Biochemist: The target is a bacterial thioesterase domain-containing protein: MTPLDKINALKMPFAELKGVTFTEATLDRVVASMTVRPDLCTLNHTLHGGAIMALADSVGAAATVINLPEDAKGTTTVESKTNFIGGAKEGSTVVATATPIHRGRRTQVWQTRVETDDGKLVAVVTQTQLVL

The starting design is a 70-residue minibinder: SSEEEEEEADEIIEDMRRYGGSPFDEDYVRARIEVLEAILADEDMGLDDEDRELLRFLIQKFKEMLAALQ

In silico complex, binder last:
């Protein structure tokens, strides 16, 4: 079973609700895309900051899950910090890419870059996962 | 053993300081205590005794930090 197959088998309800599609997965890199639907936007027709945070959370969690030790029961987020850099227009596509900062026995820290599909930086998210 | 869980708690806190990206000010420390207490209280998490011990050490250490900041 590939890492991507493993992520897709999770059927994470909130990722599915947002329309998150995982497109690449290795132990060192997880990539997903999401269409900026009207219901994910602010009144100004740009991707809502909460939706950006939720996208990054799903991608970082997926990255953590495929990197869990065999005897781990799961993972939970203890911190997530988002730096909002730019906007993404309604109707566009954003791409979230998670890479590891740290993979320890009981902690994993992932950085997720959220970009428009033409490469404009939207946000940088650092999240700390506890391994249980 | 209780010593192992305390050492793990210290390692986790060091990882959070080094890699987490947030300063350990009073608001940060309060928020971490609340998050960890919520995890410990959640009966649906499937925590075993070692997990609970680890969480108790984490909470204790953050409470000690909070007391020192006040």
């Amino acid at each position: 079973m590939t890492p991507l197959d493993k992520i897709n088998a999770l059927k994470m309800p909130f990722a599915e609700l947002k329309g998150v599609t995982f497109t690449e997965a290795t132990l060192d890199r997880v990539v997903a895309s999401m269409t900026v639907r009207p219901d994910l936007c602010t009144l100004n027709h740009t991707l809502h900051g909460g939706a950006i945070m939720a996208l990054a959370d799903s991608v970082g969690a997926a990255a953590t899950v495929i990197n869990l030790p065999e005897d781990a029961k799961g993972t939970t987020t203890v911190e997530s910090k988002t730096n909002f850099i730019g906007g993404a227009k309604e109707g566009s596509t954003v791409v979230a890419t998670a890479t590891p900062i740290h993979r320890g026995r009981r902690t994993q820290v992932w950085q997720t870059r959220v970009e428009t599909d033409d490469g404009k930086l939207v946000a940088v998210v650092t999240q700390t996962q506890l391994v249980l | 053993s209780s010593e192992e869980e305390e050492e793990e708690a210290d390692e986790i806190i060091e990882d959070m300081r080094r890699y987490g990206g947030s300063p350990f000010d009073e608001d940060y420390v309060r928020a971490r205590i609340e998050v960890l207490e919520a995890i410990l209280a959640d009966e649906d998490m499937g925590l075993d005794d070692e997990d609970r011990e680890l969480l108790r050490f984490l909470i204790q250490k953050f409470k000690e930090m909070l007391a020192a900041l006040q």

Where do they meet?

Structural biologist: On a stretch of target strands, where Val78, Ile101, Val109, Leu130 and Leu132 offer hydrophobic surface among threonines and His102. The target's Lys73, Glu79 and Lys81 add charge, as do Arg105 and Arg106 in a loop. The binder covers this site with three helices and their connecting loops. Every structure and binding effect here is a computed estimate, not a measurement. Each variant is compared with the reference, the best design so far.

Biochemist: Is D51N a favourable change for binding?

Structural biologist: Yes, it is predicted to be favourable, and becomes the reference. Asp51 in binder helix 3 forms salt bridges with target Lys73 and Arg106. Asn51 instead hydrogen-bonds to Arg106 and rests against target Leu132. A neutral amide may suit this border between charged and hydrophobic surface better.

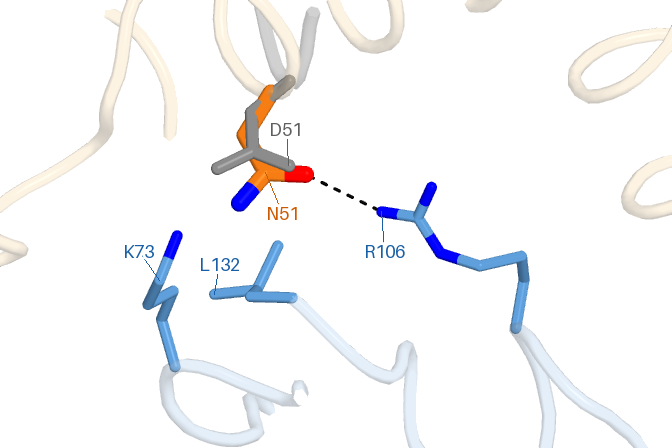
D51N beside target Lys73, Arg106 and Leu132, with the old side chain gray, the new one orange and target residues blue. Here and below, any dashes link polar atoms that lie close in one sampled model; the text counts only contacts that most of the models share.

Biochemist: Do D15S, Y19H and L54D improve recognition of the target?

Structural biologist: No, predicted recognition worsens sharply, with no reliable binding arrangement. In the reference's helix 1, Asp15 hydrogen-bonds to target His102 and Thr107, while Tyr19 lies against target Ile101, His102 and Val109. Binder Leu54, in helix 3, grazes target Arg106. Smaller side chains may undo the helix 1 contacts, but no mutation is isolated.

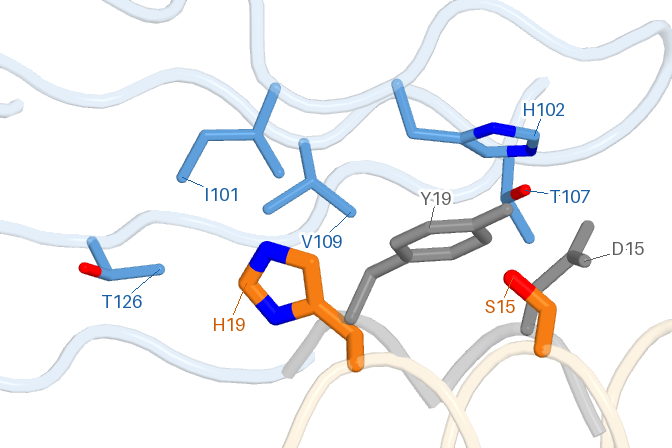
Y19H and D15S, overlaid on the reference's pose, with target Ile101, His102, Thr107 and Val109.

Biochemist: Is the E4K, I12V, T35-for-valine (V35T) variant a gain, a loss or neutral?

Structural biologist: A predicted gain, and all three carry forward. In binder helix 1, Lys4 newly brushes target Arg105, and Val12 keeps isoleucine's contacts with target Arg106, Thr107 and Leu130. In helix 2, Thr35 meets target Val78 as valine does. Such similar contacts leave the gain unexplained.

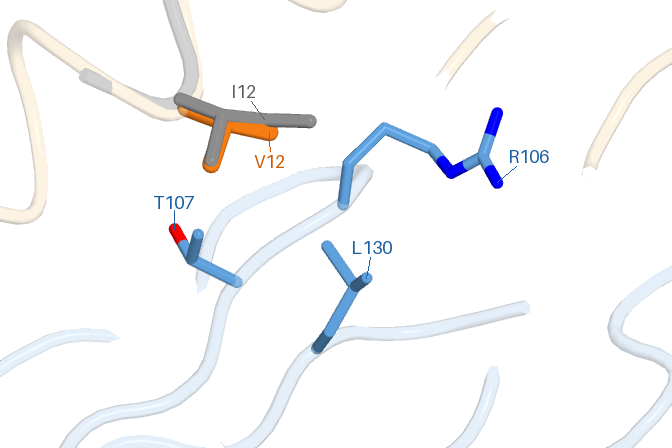
I12V with target Arg106, Thr107 and Leu130.

Biochemist: Could you say whether V12I with T35V is favourable?

Structural biologist: It is predicted to be unfavourable. Binder Ile12 keeps the same partners, while Val35 only skims target Thr77 and Val78. Since binder Lys4 stays, this reversal suggests that Val12, Thr35 or both contribute to the preceding gain.

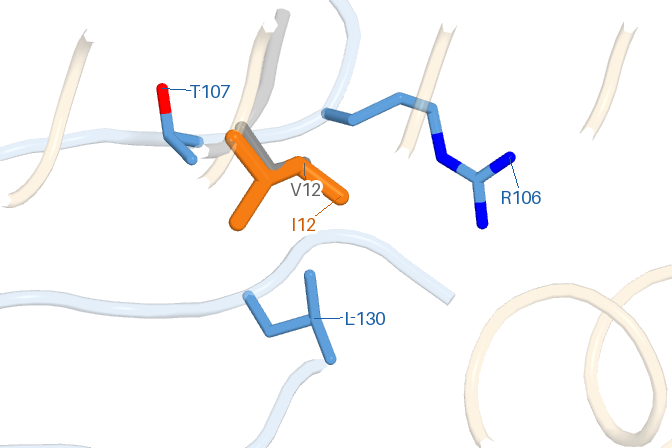
V12I with target Arg106, Thr107 and Leu130.

Biochemist: Does D15A with I39F confer better recognition?

Structural biologist: No, modelled recognition is far worse. Binder Ala15 touches target His102 and Val109 but cannot make aspartate's hydrogen bonds. In helix 2, residue 39 moves from target Thr76 to Thr77 and Val78. The whole binder shifts, and its Glu8 loses salt bridges to target Arg105 and Arg106, although its Glu5 picks up Arg105. Lost polar anchoring or added bulk could be responsible.

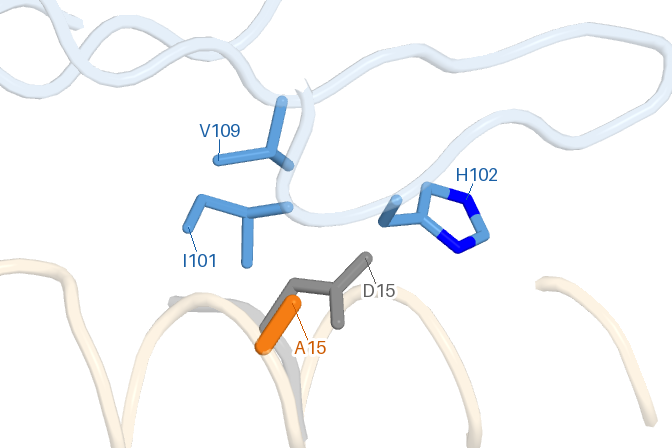
D15A, with the old binder overlaid on the new pose, beside target Ile101, His102 and Val109.

Biochemist: How would you label G20S with D44A: gain, loss or neutral?

Structural biologist: A computed gain, giving a new reference. Both lie in binder loops. Ser20 adds target Val109 to glycine's faint contacts with Glu79, Thr126 and Thr128, while residue 44 has no lasting contact either way. Binder Leu58 gains target Leu130, but binder Val12 loses its packing and Asp15 its hydrogen bond with target Thr107. No clear cause emerges.

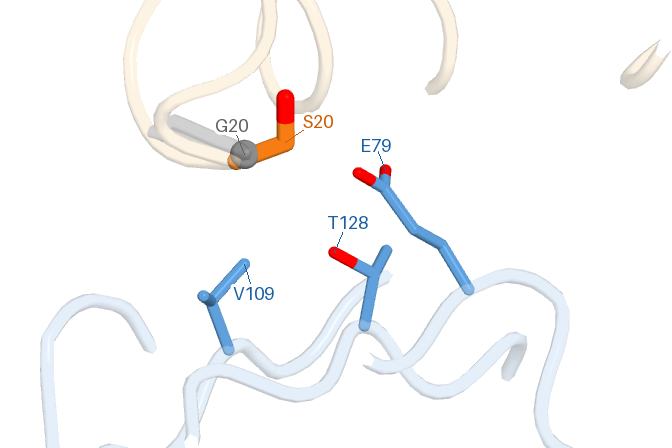
G20S with target Glu79, Val109 and Thr128.

Biochemist: Is Y28A with L36F a favourable change?

Structural biologist: Yes, the prediction is favourable, and both helix 2 mutations stay. Ala28 gives up tyrosine's packing and hydrogen bond with target Glu79, while Phe36 settles against target Val78, which leucine hardly reaches. Binder Arg32 trades a hydrogen bond to Val78's backbone for a salt bridge with Glu79. Fuller hydrophobic packing and the new charge pair may each help.

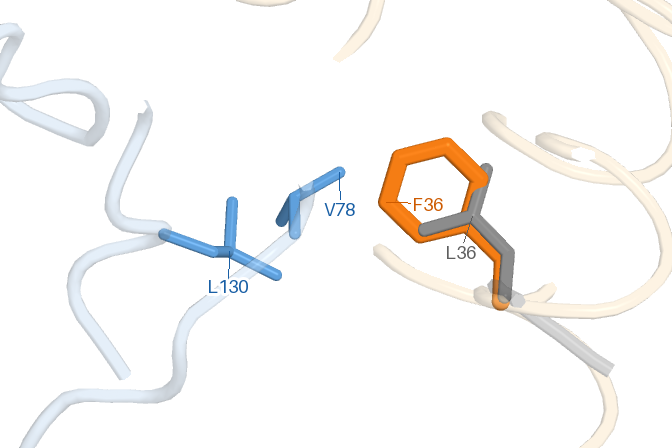
L36F with target Val78 and Leu130.

Biochemist: Do D15P and R32M improve recognition?

Structural biologist: No, predicted recognition falls steeply, and the binder cannot be placed with confidence. Its Asp15 hydrogen bond to target His102 and its Arg32 salt bridge to target Glu79 both need groups the replacements lack. Proline may also distort helix 1.

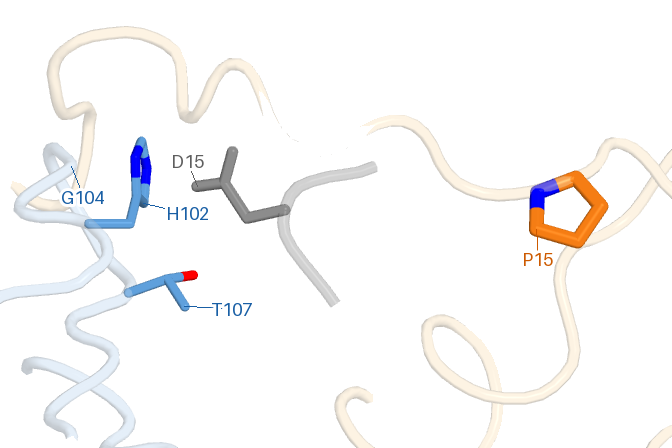
D15P, overlaid on the reference's pose, with target His102, Gly104 and Thr107.

Biochemist: Gain, loss or neutral for E11P with F36W?

Structural biologist: A large predicted loss, with no dependable docking. In the reference, binder Glu11 forms a salt bridge with target Arg105, and binder Phe36 covers target Val78. Proline removes that charge and a backbone hydrogen-bond donor within helix 1, while tryptophan may be too large. Their effects cannot be separated.

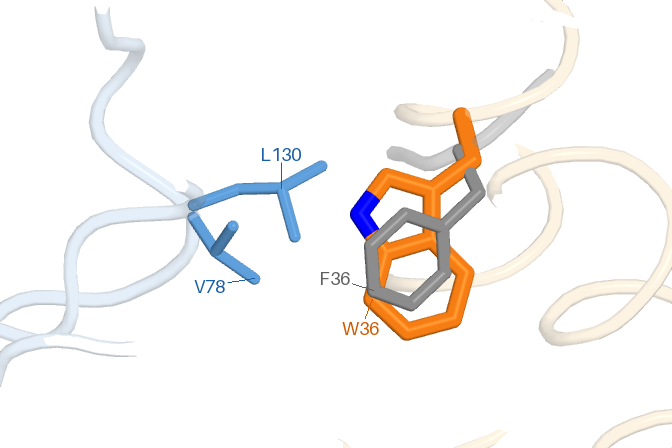
F36W, overlaid on the reference's pose, with target Val78 and Leu130.

Biochemist: Would S22V be favourable for binding?

Structural biologist: It is predicted to be neither favourable nor harmful, so the reference stands. Ser22 in the binder's loop hydrogen-bonds to target Glu79, whereas valine simply leans against it. That hydrogen bond appears dispensable.

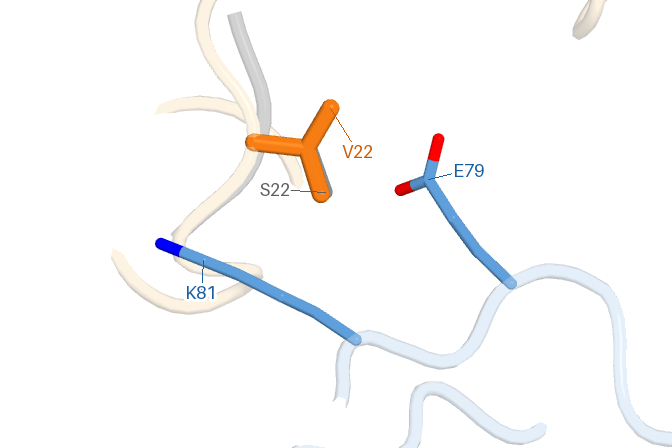
S22V with target Glu79 and Lys81.

Biochemist: Does E11K with L47P improve recognition?

Structural biologist: No, recognition is expected to worsen. Binder Lys11 loses the salt bridge to target Arg105, and binder Lys4 now sits near that like charge. In the binder's loop, Pro47 loses leucine's contact with target Leu132, and Met45 leaves target Thr76. A new salt bridge from binder Asp49 to target Lys73 apparently cannot compensate.

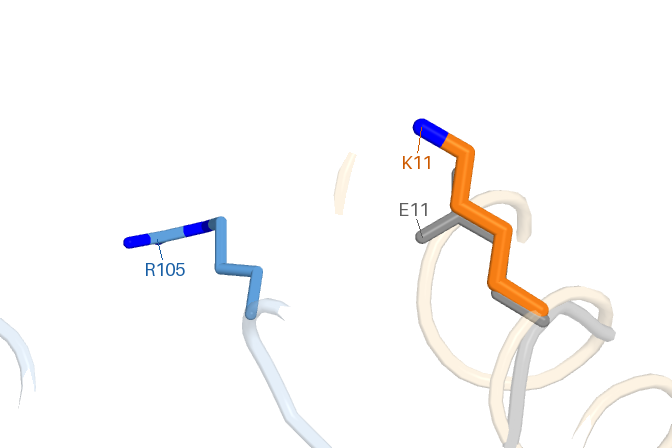
E11K with target Arg105.

Biochemist: Which label fits L55V with F57I: gain, loss or neutral?

Structural biologist: Neutral in the prediction, so neither is kept. In binder helix 3, residue 55 only grazes target Leu130 as leucine or valine, and residue 57 makes no persistent contact in either form. Staying hydrophobic may suffice here.

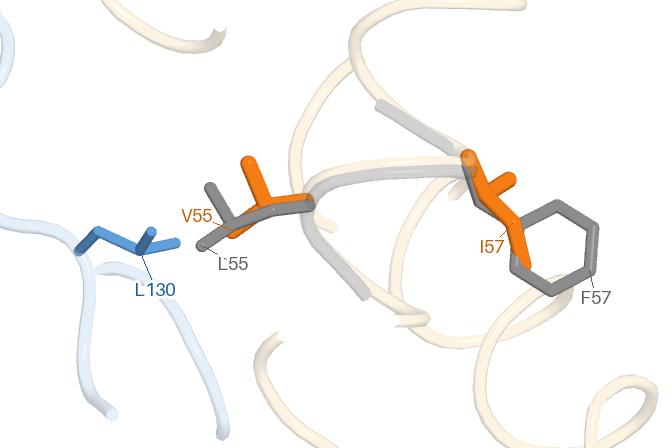
L55V and F57I with target Leu130.

Biochemist: Is E11M with D15E favourable?

Structural biologist: No, it is modelled as unfavourable. Binder Met11 exchanges the salt bridge with target Arg105 for packing against Arg106, and binder Lys4 again lies near Arg105. Binder Glu15 hydrogen-bonds to target Thr107 as well as His102. Losing the acid at 11 is a plausible cause, though the longer side chain at 15 could also matter.

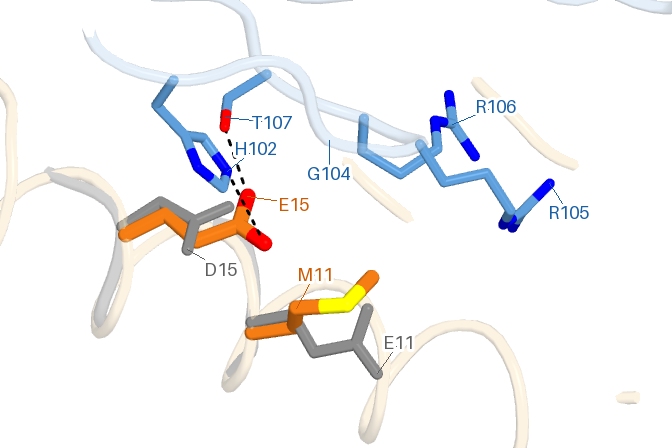
D15E and E11M with target His102, Arg105, Arg106 and Thr107.

Biochemist: Does I39W confer improved recognition?

Structural biologist: No, computed recognition worsens. Binder Trp39 keeps isoleucine's contact with target Thr76 and also reaches Val78, which binder Thr35 no longer covers. Some contacts form elsewhere, but binder Gly21 and Ser22 lose their hydrogen bonds to target Lys81 and Glu79, respectively. The large ring seems to disturb the wider fit.

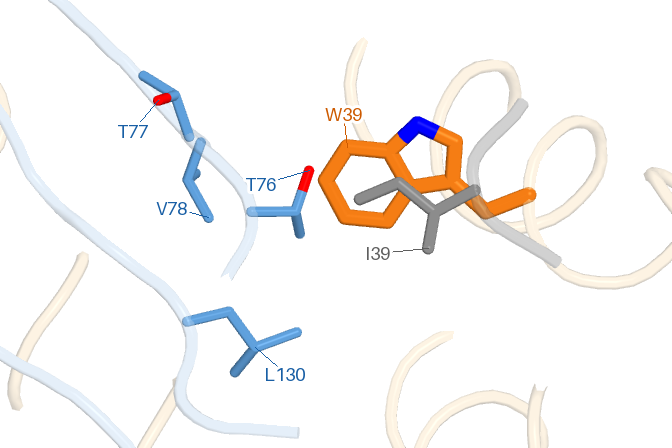
I39W with target Thr76, Thr77, Val78 and Leu130.

Biochemist: Is E5Q with S22V a gain, a loss or neutral?

Structural biologist: Predicted neutral, leaving the reference unchanged. Residue 5 in binder helix 1 has no stable target partner before or after. Binder Val22 replaces serine's hydrogen bond to target Glu79 with packing against Glu79 and Lys81, again suggesting a tolerant position.

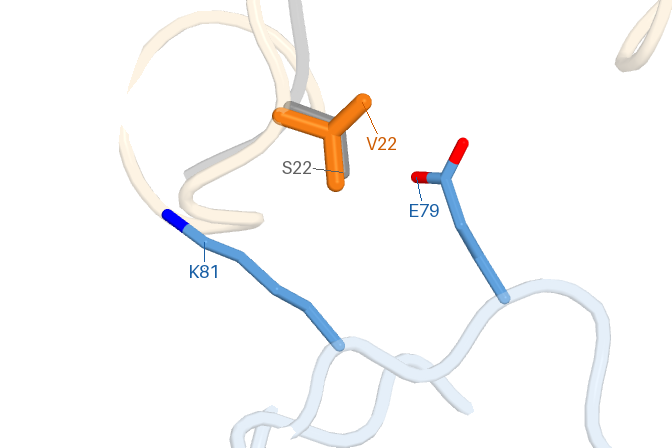
S22V with target Glu79 and Lys81.

Biochemist: Are D27A and M65A favourable together?

Structural biologist: Yes, they are predicted to be favourable, and are kept. Neither position, in binder helices 2 and 3, steadily touches the target before or after. Elsewhere, binder Met16 and Leu58 gain packing with target Thr128 and Leu130, respectively, and binder Ser20 takes over from Ser22 in bonding to target Glu79. The benefit may be indirect, through how the helices settle.

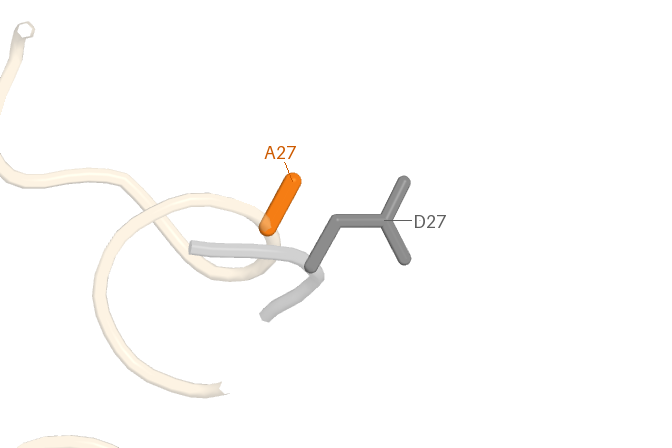
D27A, with no target residue near enough to draw.

Biochemist: Do V12Y, Y19W and S20K improve recognition?

Structural biologist: No, predicted recognition is much worse, and the binder's placement becomes uncertain. In the reference, Val12 fits against target Arg106 and Leu130, Tyr19 covers the patch around target His102, and Ser20 bonds to target Glu79. Every replacement is larger, so crowding is plausible.

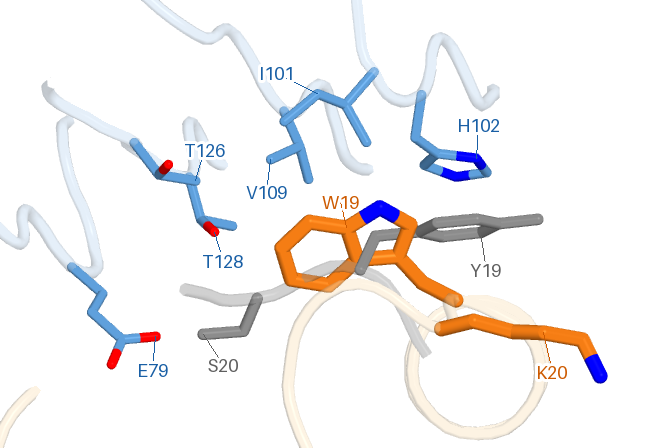
Y19W and S20K with target Glu79, Ile101, His102 and Val109.

Biochemist: And Y19N with L54Q: gain, loss or neutral?

Structural biologist: A large computed loss, without a convincing bound arrangement. Binder Tyr19 otherwise covers target Ile101, His102 and Val109, and binder Leu54 by now rests against target Arg106. Polar amides probably replace that packing poorly, though neither mutation is tested alone.

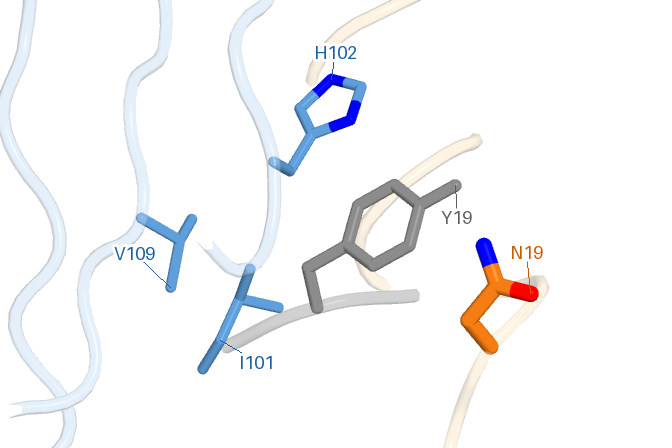
Y19N, overlaid on the reference's pose, with target Ile101, His102 and Val109.

Biochemist: Which design is best overall?

Structural biologist: The one carrying E4K, I12V, G20S, D27A, Y28A, V35T, L36F, D44A, D51N and M65A. Its interface is confidently modelled, and its predicted binding is far better than the starting design's: SSEKEEEEADEVIEDMRRYSGSPFDEAAVRARIETFEAILADEAMGLDDENRELLRFLIQKFKEALAALQ

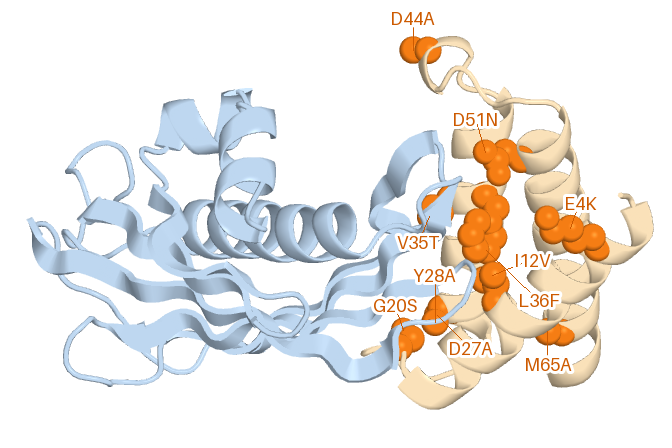
The final complex, with the target pale blue, the binder pale orange and side chains that differ from the start as orange spheres.

Biochemist: What does this target want from a binder?

Structural biologist: The predictions favour a helix 1 with acidic Glu8 and Glu11 facing the target's arginine loop, compact Val12 against target Leu130, Asp15 bonding to target His102 and Thr107, and aromatic Tyr19 over target Ile101 and Val109.

Across the strands, they favour binder Ser20 and Arg32 as polar partners for target Glu79, binder Thr35 and Phe36 around target Val78, and moderately sized binder Ile39 on target Thr76. Binder Leu47 and neutral Asn51 cover target Leu132, binder Asp48 pairs with target Lys73, and the helix 3 leucines meet target Arg106 and Leu130.

They disfavour aromatic bulk at binder position 39, prolines in helix 1 or at 47, and replacing Glu11, Asp15 or Tyr19. Apart from I39W, those warnings come from combined mutations, so each position's share remains an inference.